The target is Ricin B lectin domain-containing protein.

Target sequence: MVHAGGIYVLKNQNTDTVLDENQGNNWVRAWGGNGGDNQKWELNRDGPGHRWWLRNIATGRYLAPENEDLGAALRTNDEPFLWHISDDEGGHRLQIHHDLDLHIDVKDASRDDDTVVLLWERKGNNQVWILEDA

Starting nanobody, numbered sequentially along its chain: EVQLVESGGGLVQAGGSLRLSCAASGFTVSDYDFDWYRQAPGKQRVVVASILDDGETFYSNSVKGRFTISRDNAKNTVYLQMNSLKPEDTAVYYCAAWDATGRGALGYDYWGQGTQVTVSS

A model of the two together, with the target as the first chain:
Amino acid sequence: MVHAGGIYVLKNQNTDTVLDENQGNNWVRAWGGNGGDNQKWELNRDGPGHRWWLRNIATGRYLAPENEDLGAALRTNDEPFLWHISDDEGGHRLQIHHDLDLHIDVKDASRDDDTVVLLWERKGNNQVWILEDA
Amino acid sequence: EVQLVESGGGLVQAGGSLRLSCAASGFTVSDYDFDWYRQAPGKQRVVVASILDDGETFYSNSVKGRFTISRDNAKNTVYLQMNSLKPEDTAVYYCAAWDATGRGALGYDYWGQGTQVTVSS
């Protein structure tokens, strides 16, 4: 069960790769799971409407899009960004709170390391994330 | 079964008022945070007001001072009082809820069907 204050690996339901912060430049990508702290995220709630933020364990920085437009890449910031998180088919979708049509997506459902993760229109299960206890 | 049902929409002249209701069944509103969203034709769905389980409220700048979100636990209902309505407030309004009980589990998204508000000049 996913709960506030818990630490998780976010594994893509389609690709089996995980959400990974590049510690050298703070961009976020999909990468093969390796147990590193840069692949571990604290989920918690703080702010209006009890939205969720995701804090990377290695960097202490918060998951955020570079901007809130279609196709924006993901990075981390010093300030929390609040995500709408919903259930879908045994996993979760992370969506832009003010635009629920935008989801965190592994580009082209690629299984490669260093794959772009971006905001995209609702599609298949390459936008569905399994939160595994870290 | 869990259900959210919006009501109270309709046609109103600019400057008028409406009160939207979001009646919940299958769960207790005091355990949840609620948002009112709206979606104008051809636009994305956006949040306009929020009420937390502890009663704290938040508003978008476009509605602050004109709209008031409230909760009536005895009636298991959330309201949006909309005053000084403008044509740009025309939209389908949706209520949405998620679990705020402190268990921290990712809540289930519950959405109403929407209620149309049309503001004419």
């Amino acid at each position: 069960m996913v709960h506030a204050g818990g630490i998780y690996v976010l594994k893509n339901q389609n690709t089996d790769t995980v959400l990974d912060e590049n510690q050298g430049n703070n961009w976020v990508r999909a990468w093969g799971g390796n147990g590193g702290d840069n692949q571990k995220w604290e989920l918690n709630r703080d702010g209006p409407g009890h939205r969720w933020w995701l804090r990377n364990i290695a960097t202490g920085r918060y998951l955020a899009p570079e901007n809130e437009d279609l196709g924006a890449a993901l990075r981390t910031n010093d300030e929390p960004f609040l995500w709408h998180i919903s259930d879908d088919e045994g996993g979760h979708r992370l969506q832009i709170h003010h635009d629920l049509d935008l989801h965190i997506d592994v580009k082209d459902a690629s299984r490669d390391d260093d794959t772009v993760v971006l905001l995209w229109e609702r599609k298949g299960n390459n936008q569905v994330w399994i939160l595994e206890d870290a | 079964e869990v259900q959210l049902v919006e009501s109270g929409g309709g046609l109103v002249q600019a400057g008028g008022s409406l009160r939207l209701s979001c009646a919940a069944s299958g769960f207790t509103v005091s355990d949840y945070d609620f948002d009112w969203y709206r979606q104008a034709p051809g636009k994305q769905r956006v949040v306009v007001a929020s009420i937390l389980d502890d009663g704290e409220t938040f508003y978008s700048n476009s509605v602050k001072g004109r709209f008031t979100i409230s909760r009536d636990n005895a009636k298991n209902t959330v309201y949006l009082q909309m005053n000084s309505l403008k044509p740009e407030d025309t939209a389908v309004y949706y209520c949405a809820a998620w679990d705020a009980t402190g268990r921290g589990a990712l809540g289930y998204d519950y959405w109403g069907q929407g209620t149309q508000v049309t503001v004419s000049s």

All structures are computed, and every effect comes from comparing predicted interfaces rather than from measurement.

## Design 1: position 53

What does serine in place of Asp53 do in the binder's CDR2?

Prediction: The modelled interface improves, and this design replaces the starting one as the reference. Aspartate has no lasting contact with the target, whereas the smaller, neutral serine grazes target Pro48. Shedding a charge here may help, but the contacts explain little, and binder Asp33 even stops resting against target His50.

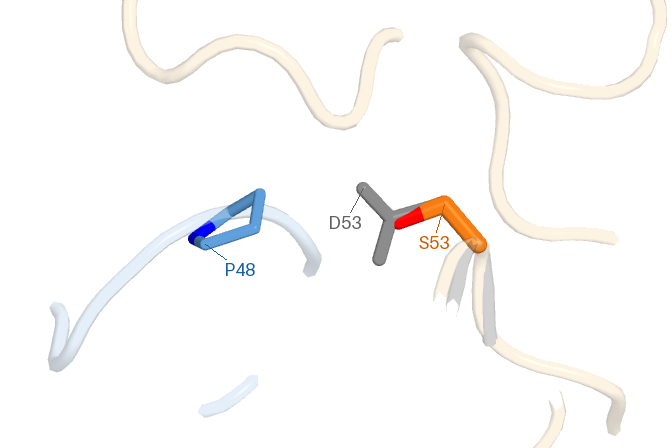
Serine (orange) in place of Asp53 (gray) near target Pro48 (blue), with the old binder laid onto the new pose. These views use one predicted model apiece and draw its polar contacts as dashes; the discussion ignores those that don't recur across predictions.

## Design 2: positions 35, 52 and 59

What if the binder has leucine in place of Asp35 in CDR1, plus glutamine in place of Leu52 and lysine in place of Tyr59 in CDR2?

Prediction: The set is expected to be severely damaging, and no reliable pose emerges. In the reference, Asp35 brushes target His84, Leu52 lies against target Arg51, and Tyr59 forms a backbone hydrogen bond with target Leu100. Any of these could be disturbed, so no single edit takes the blame.

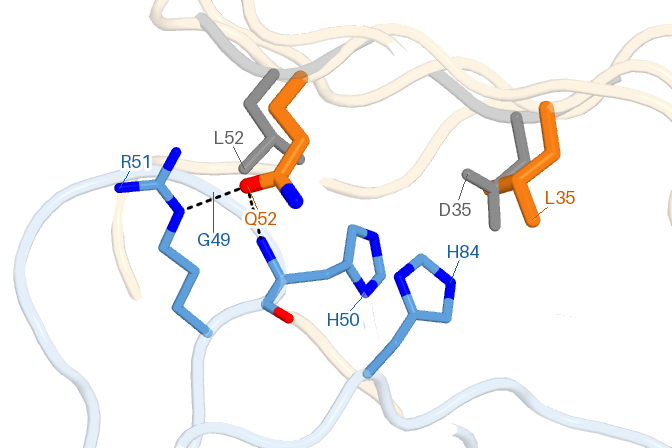
Glutamine in place of Leu52 and leucine in place of Asp35, with target His50, Arg51 and His84.

## Design 3: positions 98, 102 and 103

How does the binder's CDR3 fare with alanine in place of Trp98, glutamate in place of Gly102 and alanine in place of Arg103?

Prediction: Together they are predicted to boost binding, and all three enter the reference. Tryptophan leans on and hydrogen-bonds to target His50, which Ala98 only skims. Position 102 still grazes target Arg45, while 103 loses that light touch. Meanwhile, binder Asp33 settles back against target His50, and binder Thr101 gains a backbone hydrogen bond to target Arg45. Less bulk, or less positive charge near that arginine, may help the loop settle.

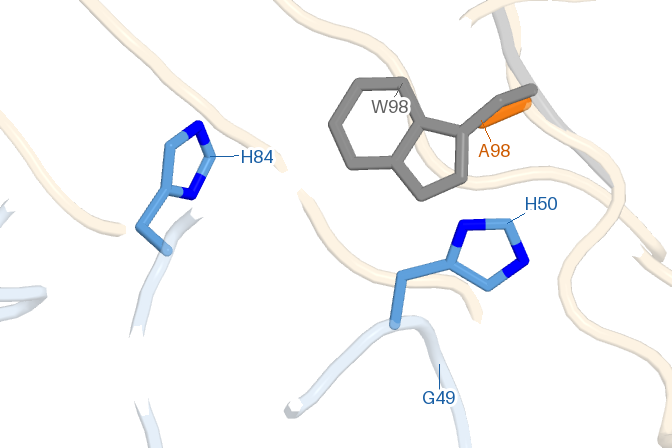
Alanine in place of Trp98, with target Gly49, His50 and His84.

## Design 4: position 106

What happens with serine in place of Leu106 in the binder's CDR3?

Prediction: The modelled interface deteriorates sharply, leaving the binder's placement uncertain. Leucine nestles among target Val2, Trp52, Ile85 and His92, while its backbone hydrogen-bonds to that of Val2. Serine is probably too small and polar for this largely hydrophobic pocket, and leucine stays.

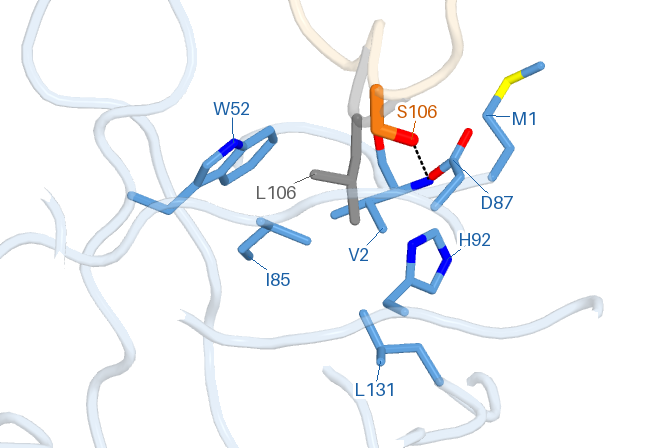
Serine in place of Leu106, with target Val2, Trp52, Ile85 and His92.

## Design 5: position 58

What is the effect of glutamine in place of Phe58 in the binder's CDR2?

Prediction: It is predicted to diminish binding and is not kept. The phenyl ring rests on target His97, His98 and Leu100. Glutamine adds hydrogen bonds to His97 but gives up His98. Although binder Asn61 now meets target Asp101, binder Tyr59 and Ser60 lose their hold on target Leu100, and binder Gln44 loses its bond to target Arg122. The ring may help seat this whole face.

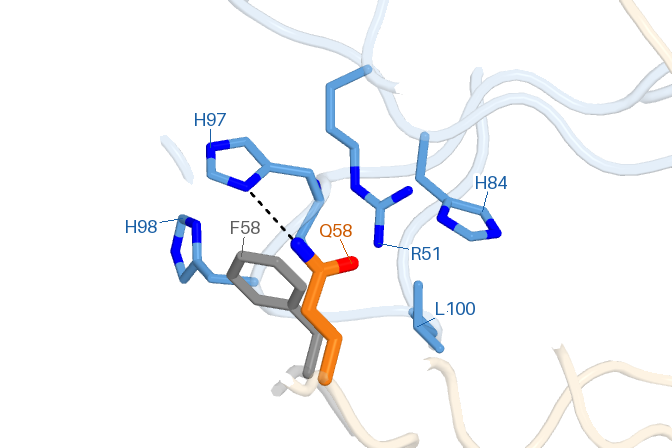
Glutamine in place of Phe58, with target His97, His98 and Leu100.

## Design 6: positions 100 and 105

What about threonine in place of Ala100 and lysine in place of Ala105, both in the binder's CDR3?

Prediction: The pair is predicted to be advantageous and joins the reference. Where Ala100 only skims target Arg45 and Gly49, threonine bonds to Arg45 through its backbone and presses against target Pro48. Lys105 trades alanine's contact with target Met1 for light touches on target Val2, His3 and Trp52. Binder Gly104 gains a backbone bond with target Ala4, though binder Phe58 leaves target His98. Firmer backbone anchoring may explain the joint gain.

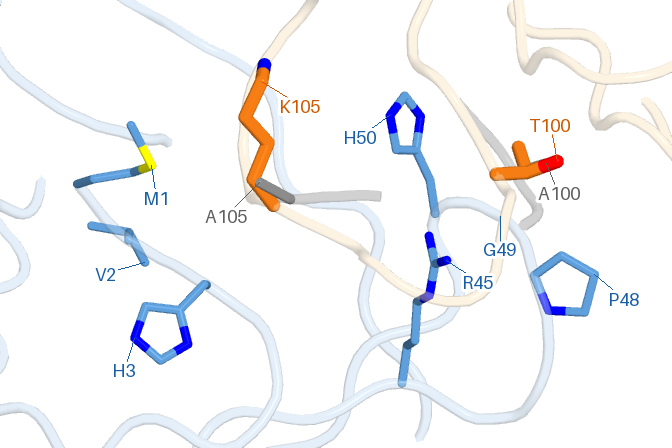
Threonine in place of Ala100 and lysine in place of Ala105, with target Met1, His3, Arg45 and Pro48.

## Design 7: positions 58 and 108

How does the binder respond to tyrosine in place of Phe58 and, in CDR3, arginine in place of Tyr108?

Prediction: Expected binding diminishes greatly, with no trustworthy pose, and the reference stands. Phe58 normally contacts target His97 and Leu100, and Tyr108 lies against target His50 and Asp87. Arginine might seem suited to that aspartate, yet it removes an aromatic ring. Its effect cannot be separated from that of the added hydroxyl at 58.

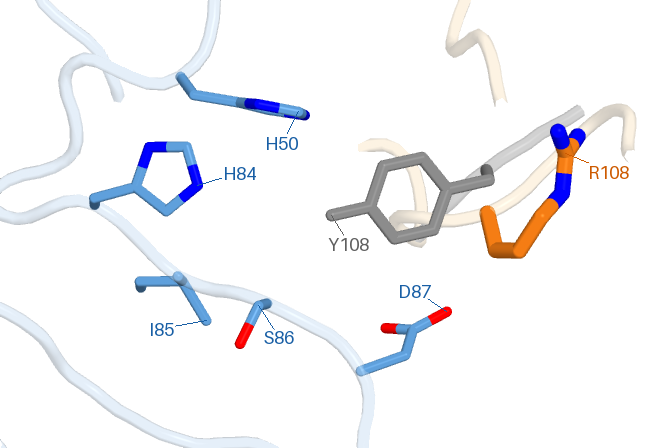
Arginine in place of Tyr108, overlaid on the earlier pose, with target His50 and Asp87.

## Design 8: position 106

What does tyrosine in place of Leu106 do to the binder?

Prediction: This edit is predicted to be highly damaging, and the complex cannot be modelled with confidence. The pocket lined by target Val2, Trp52, Ile85 and His92 may lack room for a rigid ring with a polar tip. Since serine also fares badly, fit seems to matter more than sheer size.

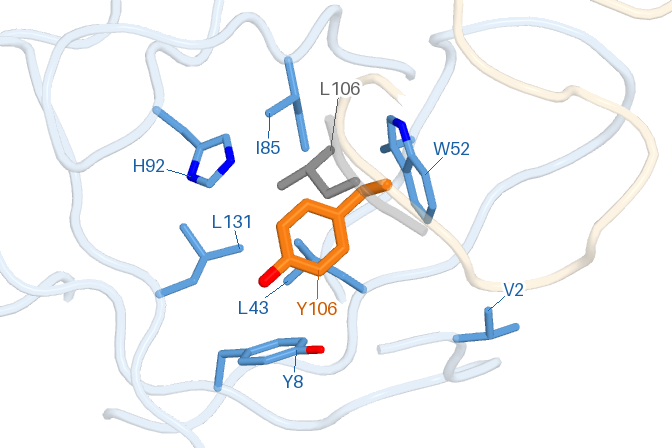
Tyrosine in place of Leu106, with target Val2, Trp52, Ile85 and His92.

## Design 9: positions 52 and 108

What if the binder carries aspartate in place of Leu52 and threonine in place of Tyr108?

Prediction: The modelled interface deteriorates severely, and no dependable pose remains. In the reference, Leu52 rests on target His50 and Arg51, and Tyr108 on target His50 and Asp87. Both edits remove nonpolar surface, a loss that any attraction between the new aspartate and Arg51 apparently fails to offset.

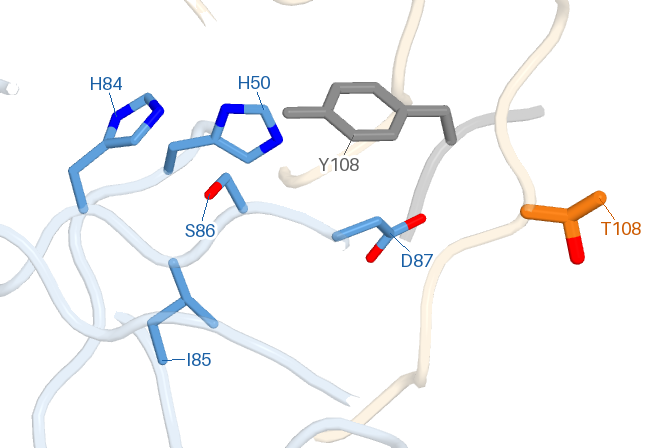
Threonine in place of Tyr108, overlaid on the earlier pose, with target His50 and Asp87.

## Design 10: position 106

How does the binder fare with isoleucine in place of Leu106?

Prediction: Modelled binding diminishes, so the reference keeps leucine. Isoleucine preserves the backbone bond to target Val2 and the pocket contacts, and also reaches target Leu43. The contacts therefore do not explain the decline. Branching closer to the backbone may make the fit less comfortable.

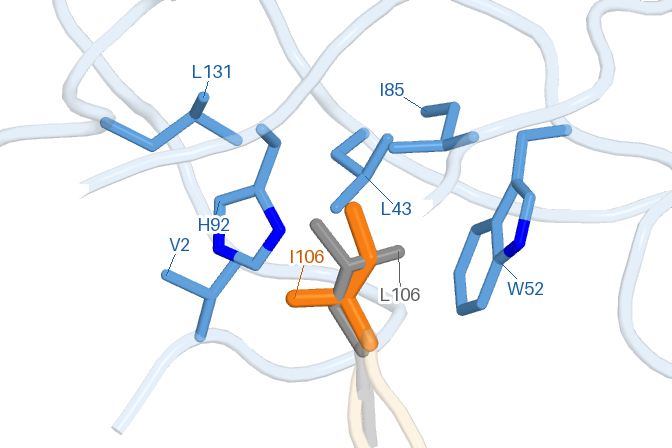
Isoleucine in place of Leu106, with target Val2, Leu43, Trp52 and Ile85.

## Design 11: positions 52 and 106

What follows from phenylalanine in place of Leu52 and tyrosine in place of Leu106 in the binder?

Prediction: The combination is predicted to be very damaging and gives no credible pose. Rings replace both the leucine beside target His50 and Arg51 and the one in the pocket at target Trp52. Tyr106 alone already fares very poorly, so this says little about Phe52.

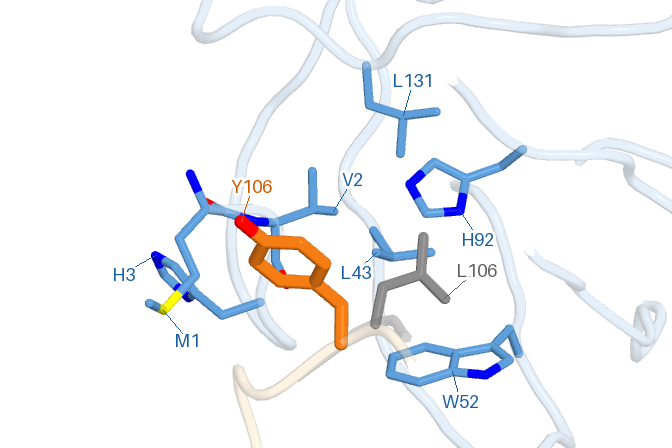
Tyrosine in place of Leu106, overlaid on the earlier pose, with target Val2, Trp52 and His92.

## Design 12: positions 53, 54 and 99

What happens to the binder with aspartate in place of Ser53, asparagine in place of Asp54 and lysine in place of Asp99?

Prediction: Computed binding diminishes steeply, the pose is uncertain, and the edits are dropped. In the reference, Ser53 grazes target Pro48, Asp54 forms a salt bridge with target Arg51, and Asp99 brushes target Arg45. Asparagine cannot make that bridge, lysine may repel Arg45, and Asp53 undoes an earlier gain. Each could contribute.

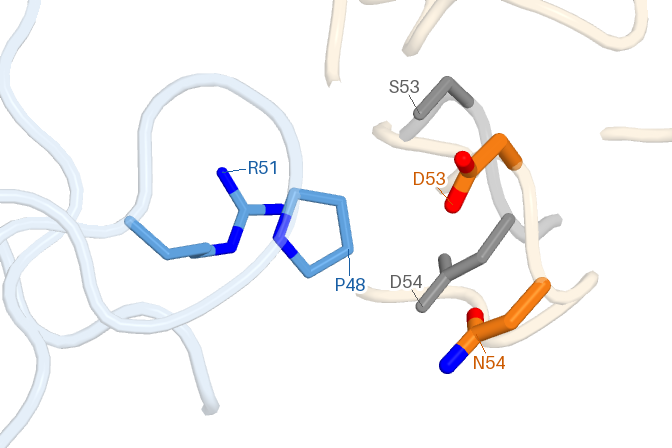
Aspartate in place of Ser53 and asparagine in place of Asp54, with target Pro48 and Arg51.

## Design 13: positions 101, 104 and 106

How does the binder's CDR3 take tryptophan in place of Thr101, tyrosine in place of Gly104 and glutamine in place of Leu106?

Prediction: The modelled interface deteriorates drastically, and the binder cannot be placed reliably. Thr101 has no stable target contact in the reference, but Gly104 and Leu106 pair with the backbone of target Ala4 and Val2. Bulk at 104 could disrupt that pairing, and a polar amide probably suits the hydrophobic pocket poorly.

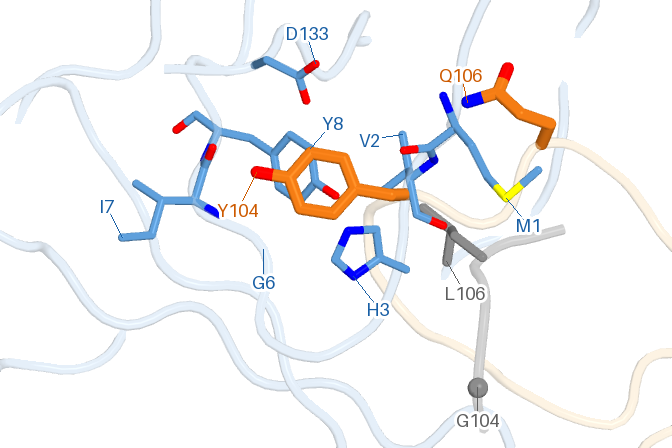
Glutamine in place of Leu106 and tyrosine in place of Gly104, overlaid on the earlier pose, with target Val2, His3 and Tyr8.

## Design 14: position 102

What is the effect of glycine in place of Glu102, restoring the binder's starting residue?

Prediction: The edit is predicted to boost binding, and this design becomes the reference. Glutamate only grazes target Arg45, whereas glycine hydrogen-bonds to it through the backbone. Binder Leu106 gains contact with target Leu43, while binder Tyr108 leaves target His50. Flexibility seems more useful here than opposite charge, which suggests that Design 3 owes its gain to its other edits.

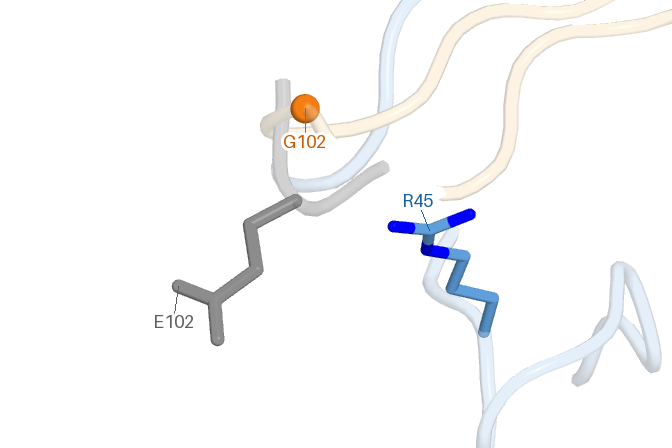
Glycine in place of Glu102, with target Arg45.

## Design 15: position 50

What about phenylalanine in place of Ser50 in the binder's CDR2?

Prediction: It is expected to be strongly damaging, so serine stays. Serine lightly touches target His84 and Leu100, while the ring presses on both and on target His97. Binder Tyr108 regains target His50, but binder Phe58, Ser60 and Leu106 lose target Leu100, Asp101 and Leu43, respectively. The ring may act as a wedge that unseats other contacts.

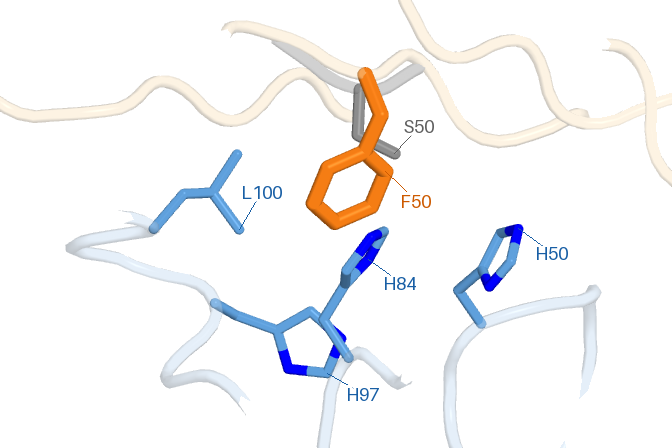
Phenylalanine in place of Ser50, with target His84, His97 and Leu100.

## Design 16: positions 35 and 108

What if the binder has leucine in place of Asp35 and histidine in place of Tyr108?

Prediction: Modelled binding diminishes sharply, with no convincing pose. In the reference, Asp35 hydrogen-bonds to target His84, and Tyr108 rests on target Asp87. Leucine's side chain cannot make that bond, and histidine offers a smaller, more polar ring. Either change could be responsible.

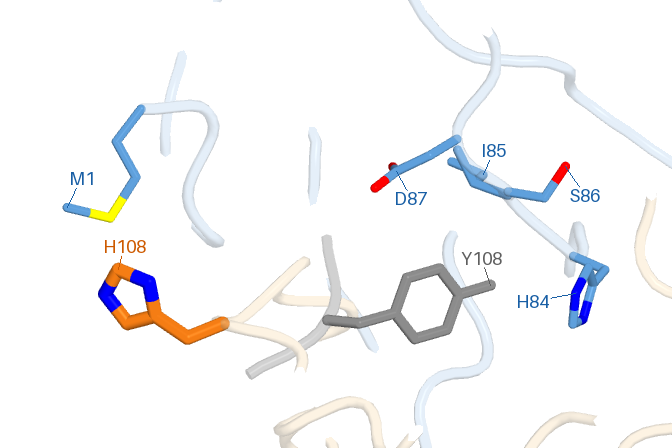
Histidine in place of Tyr108, overlaid on the earlier pose, with target His84 and Asp87.

## Design 17: position 52

What does phenylalanine in place of Leu52 do as the binder's only edit?

Prediction: The modelled interface deteriorates greatly, and leucine is retained. Leucine leans on target Arg51, while the ring also spreads over target Gly49, His50 and His97. Hydrogen bonds from binder Asp33 to target His50 and from binder Gly102 to target Arg45 disappear, as does binder Ser60's contact with target Asp101. The extra bulk probably shifts the binder away from these partners.

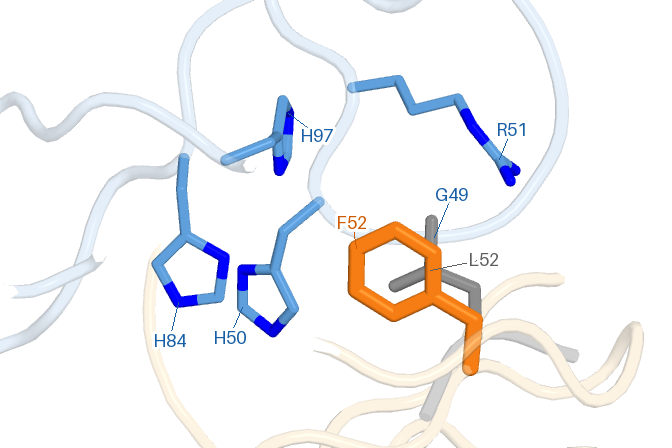
Phenylalanine in place of Leu52, with target Gly49, His50, Arg51 and His97.

## What does this target want from a binder?

Design 14 ranks best, with a confidently predicted interface far better than that of the starting nanobody. It carries serine in place of Asp53, alanine in place of Trp98, threonine in place of Ala100, alanine in place of Arg103 and lysine in place of Ala105.

Its sequence: EVQLVESGGGLVQAGGSLRLSCAASGFTVSDYDFDWYRQAPGKQRVVVASILSDGETFYSNSVKGRFTISRDNAKNTVYLQMNSLKPEDTAVYYCAAADTTGAGKLGYDYWGQGTQVTVSS

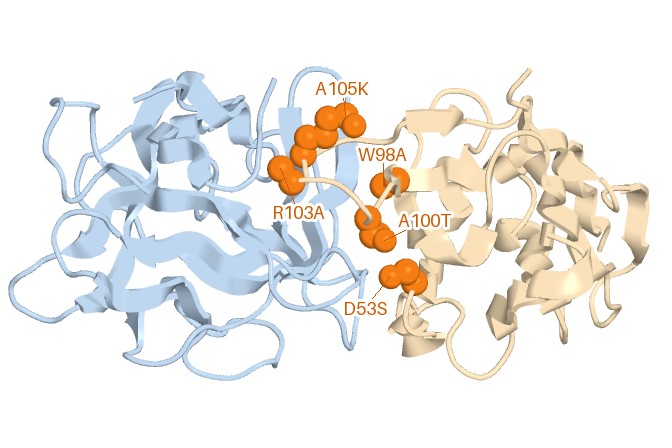
The whole final complex, with the target pale blue, the binder pale orange and side chains that differ from the start as orange spheres.

The predictions most clearly favor leucine at binder position 106, filling the pocket of target Val2, Leu43, Trp52, Ile85 and His92. Even isoleucine falls short, and serine and tyrosine fare far worse. The surrounding CDR3 works largely through backbone hydrogen bonds: Gly104 and Leu106 pair with the target's N-terminal stretch, while Thr100 and Gly102 engage target Arg45. Glycine is favored over glutamate at 102, and alanines at 98 and 103 are favored as part of a group.

In CDR2, the predictions favor a small residue at 50, leucine at 52 against target Arg51, serine at 53, and phenylalanine at 58 against target His97 and Leu100. The best model also keeps acidic binder side chains, with Asp54 and Glu56 forming salt bridges to target Arg51, and Asp33 and Asp35 bonding to target His50 and His84. Binder Tyr108 rests on target Asp87, and framework residues 60 to 62 meet the target loop bearing Asp99 and Asp101. No single edit isolates the value of these acidic, tyrosine or framework contacts.

The predictions argue against reshaping the side chain at binder position 106, exchanging the ring at 58 for a polar amide, or putting a bulky ring at 50 or 52. Extra local contact does not appear to pay when it costs hydrogen bonds and close fit elsewhere.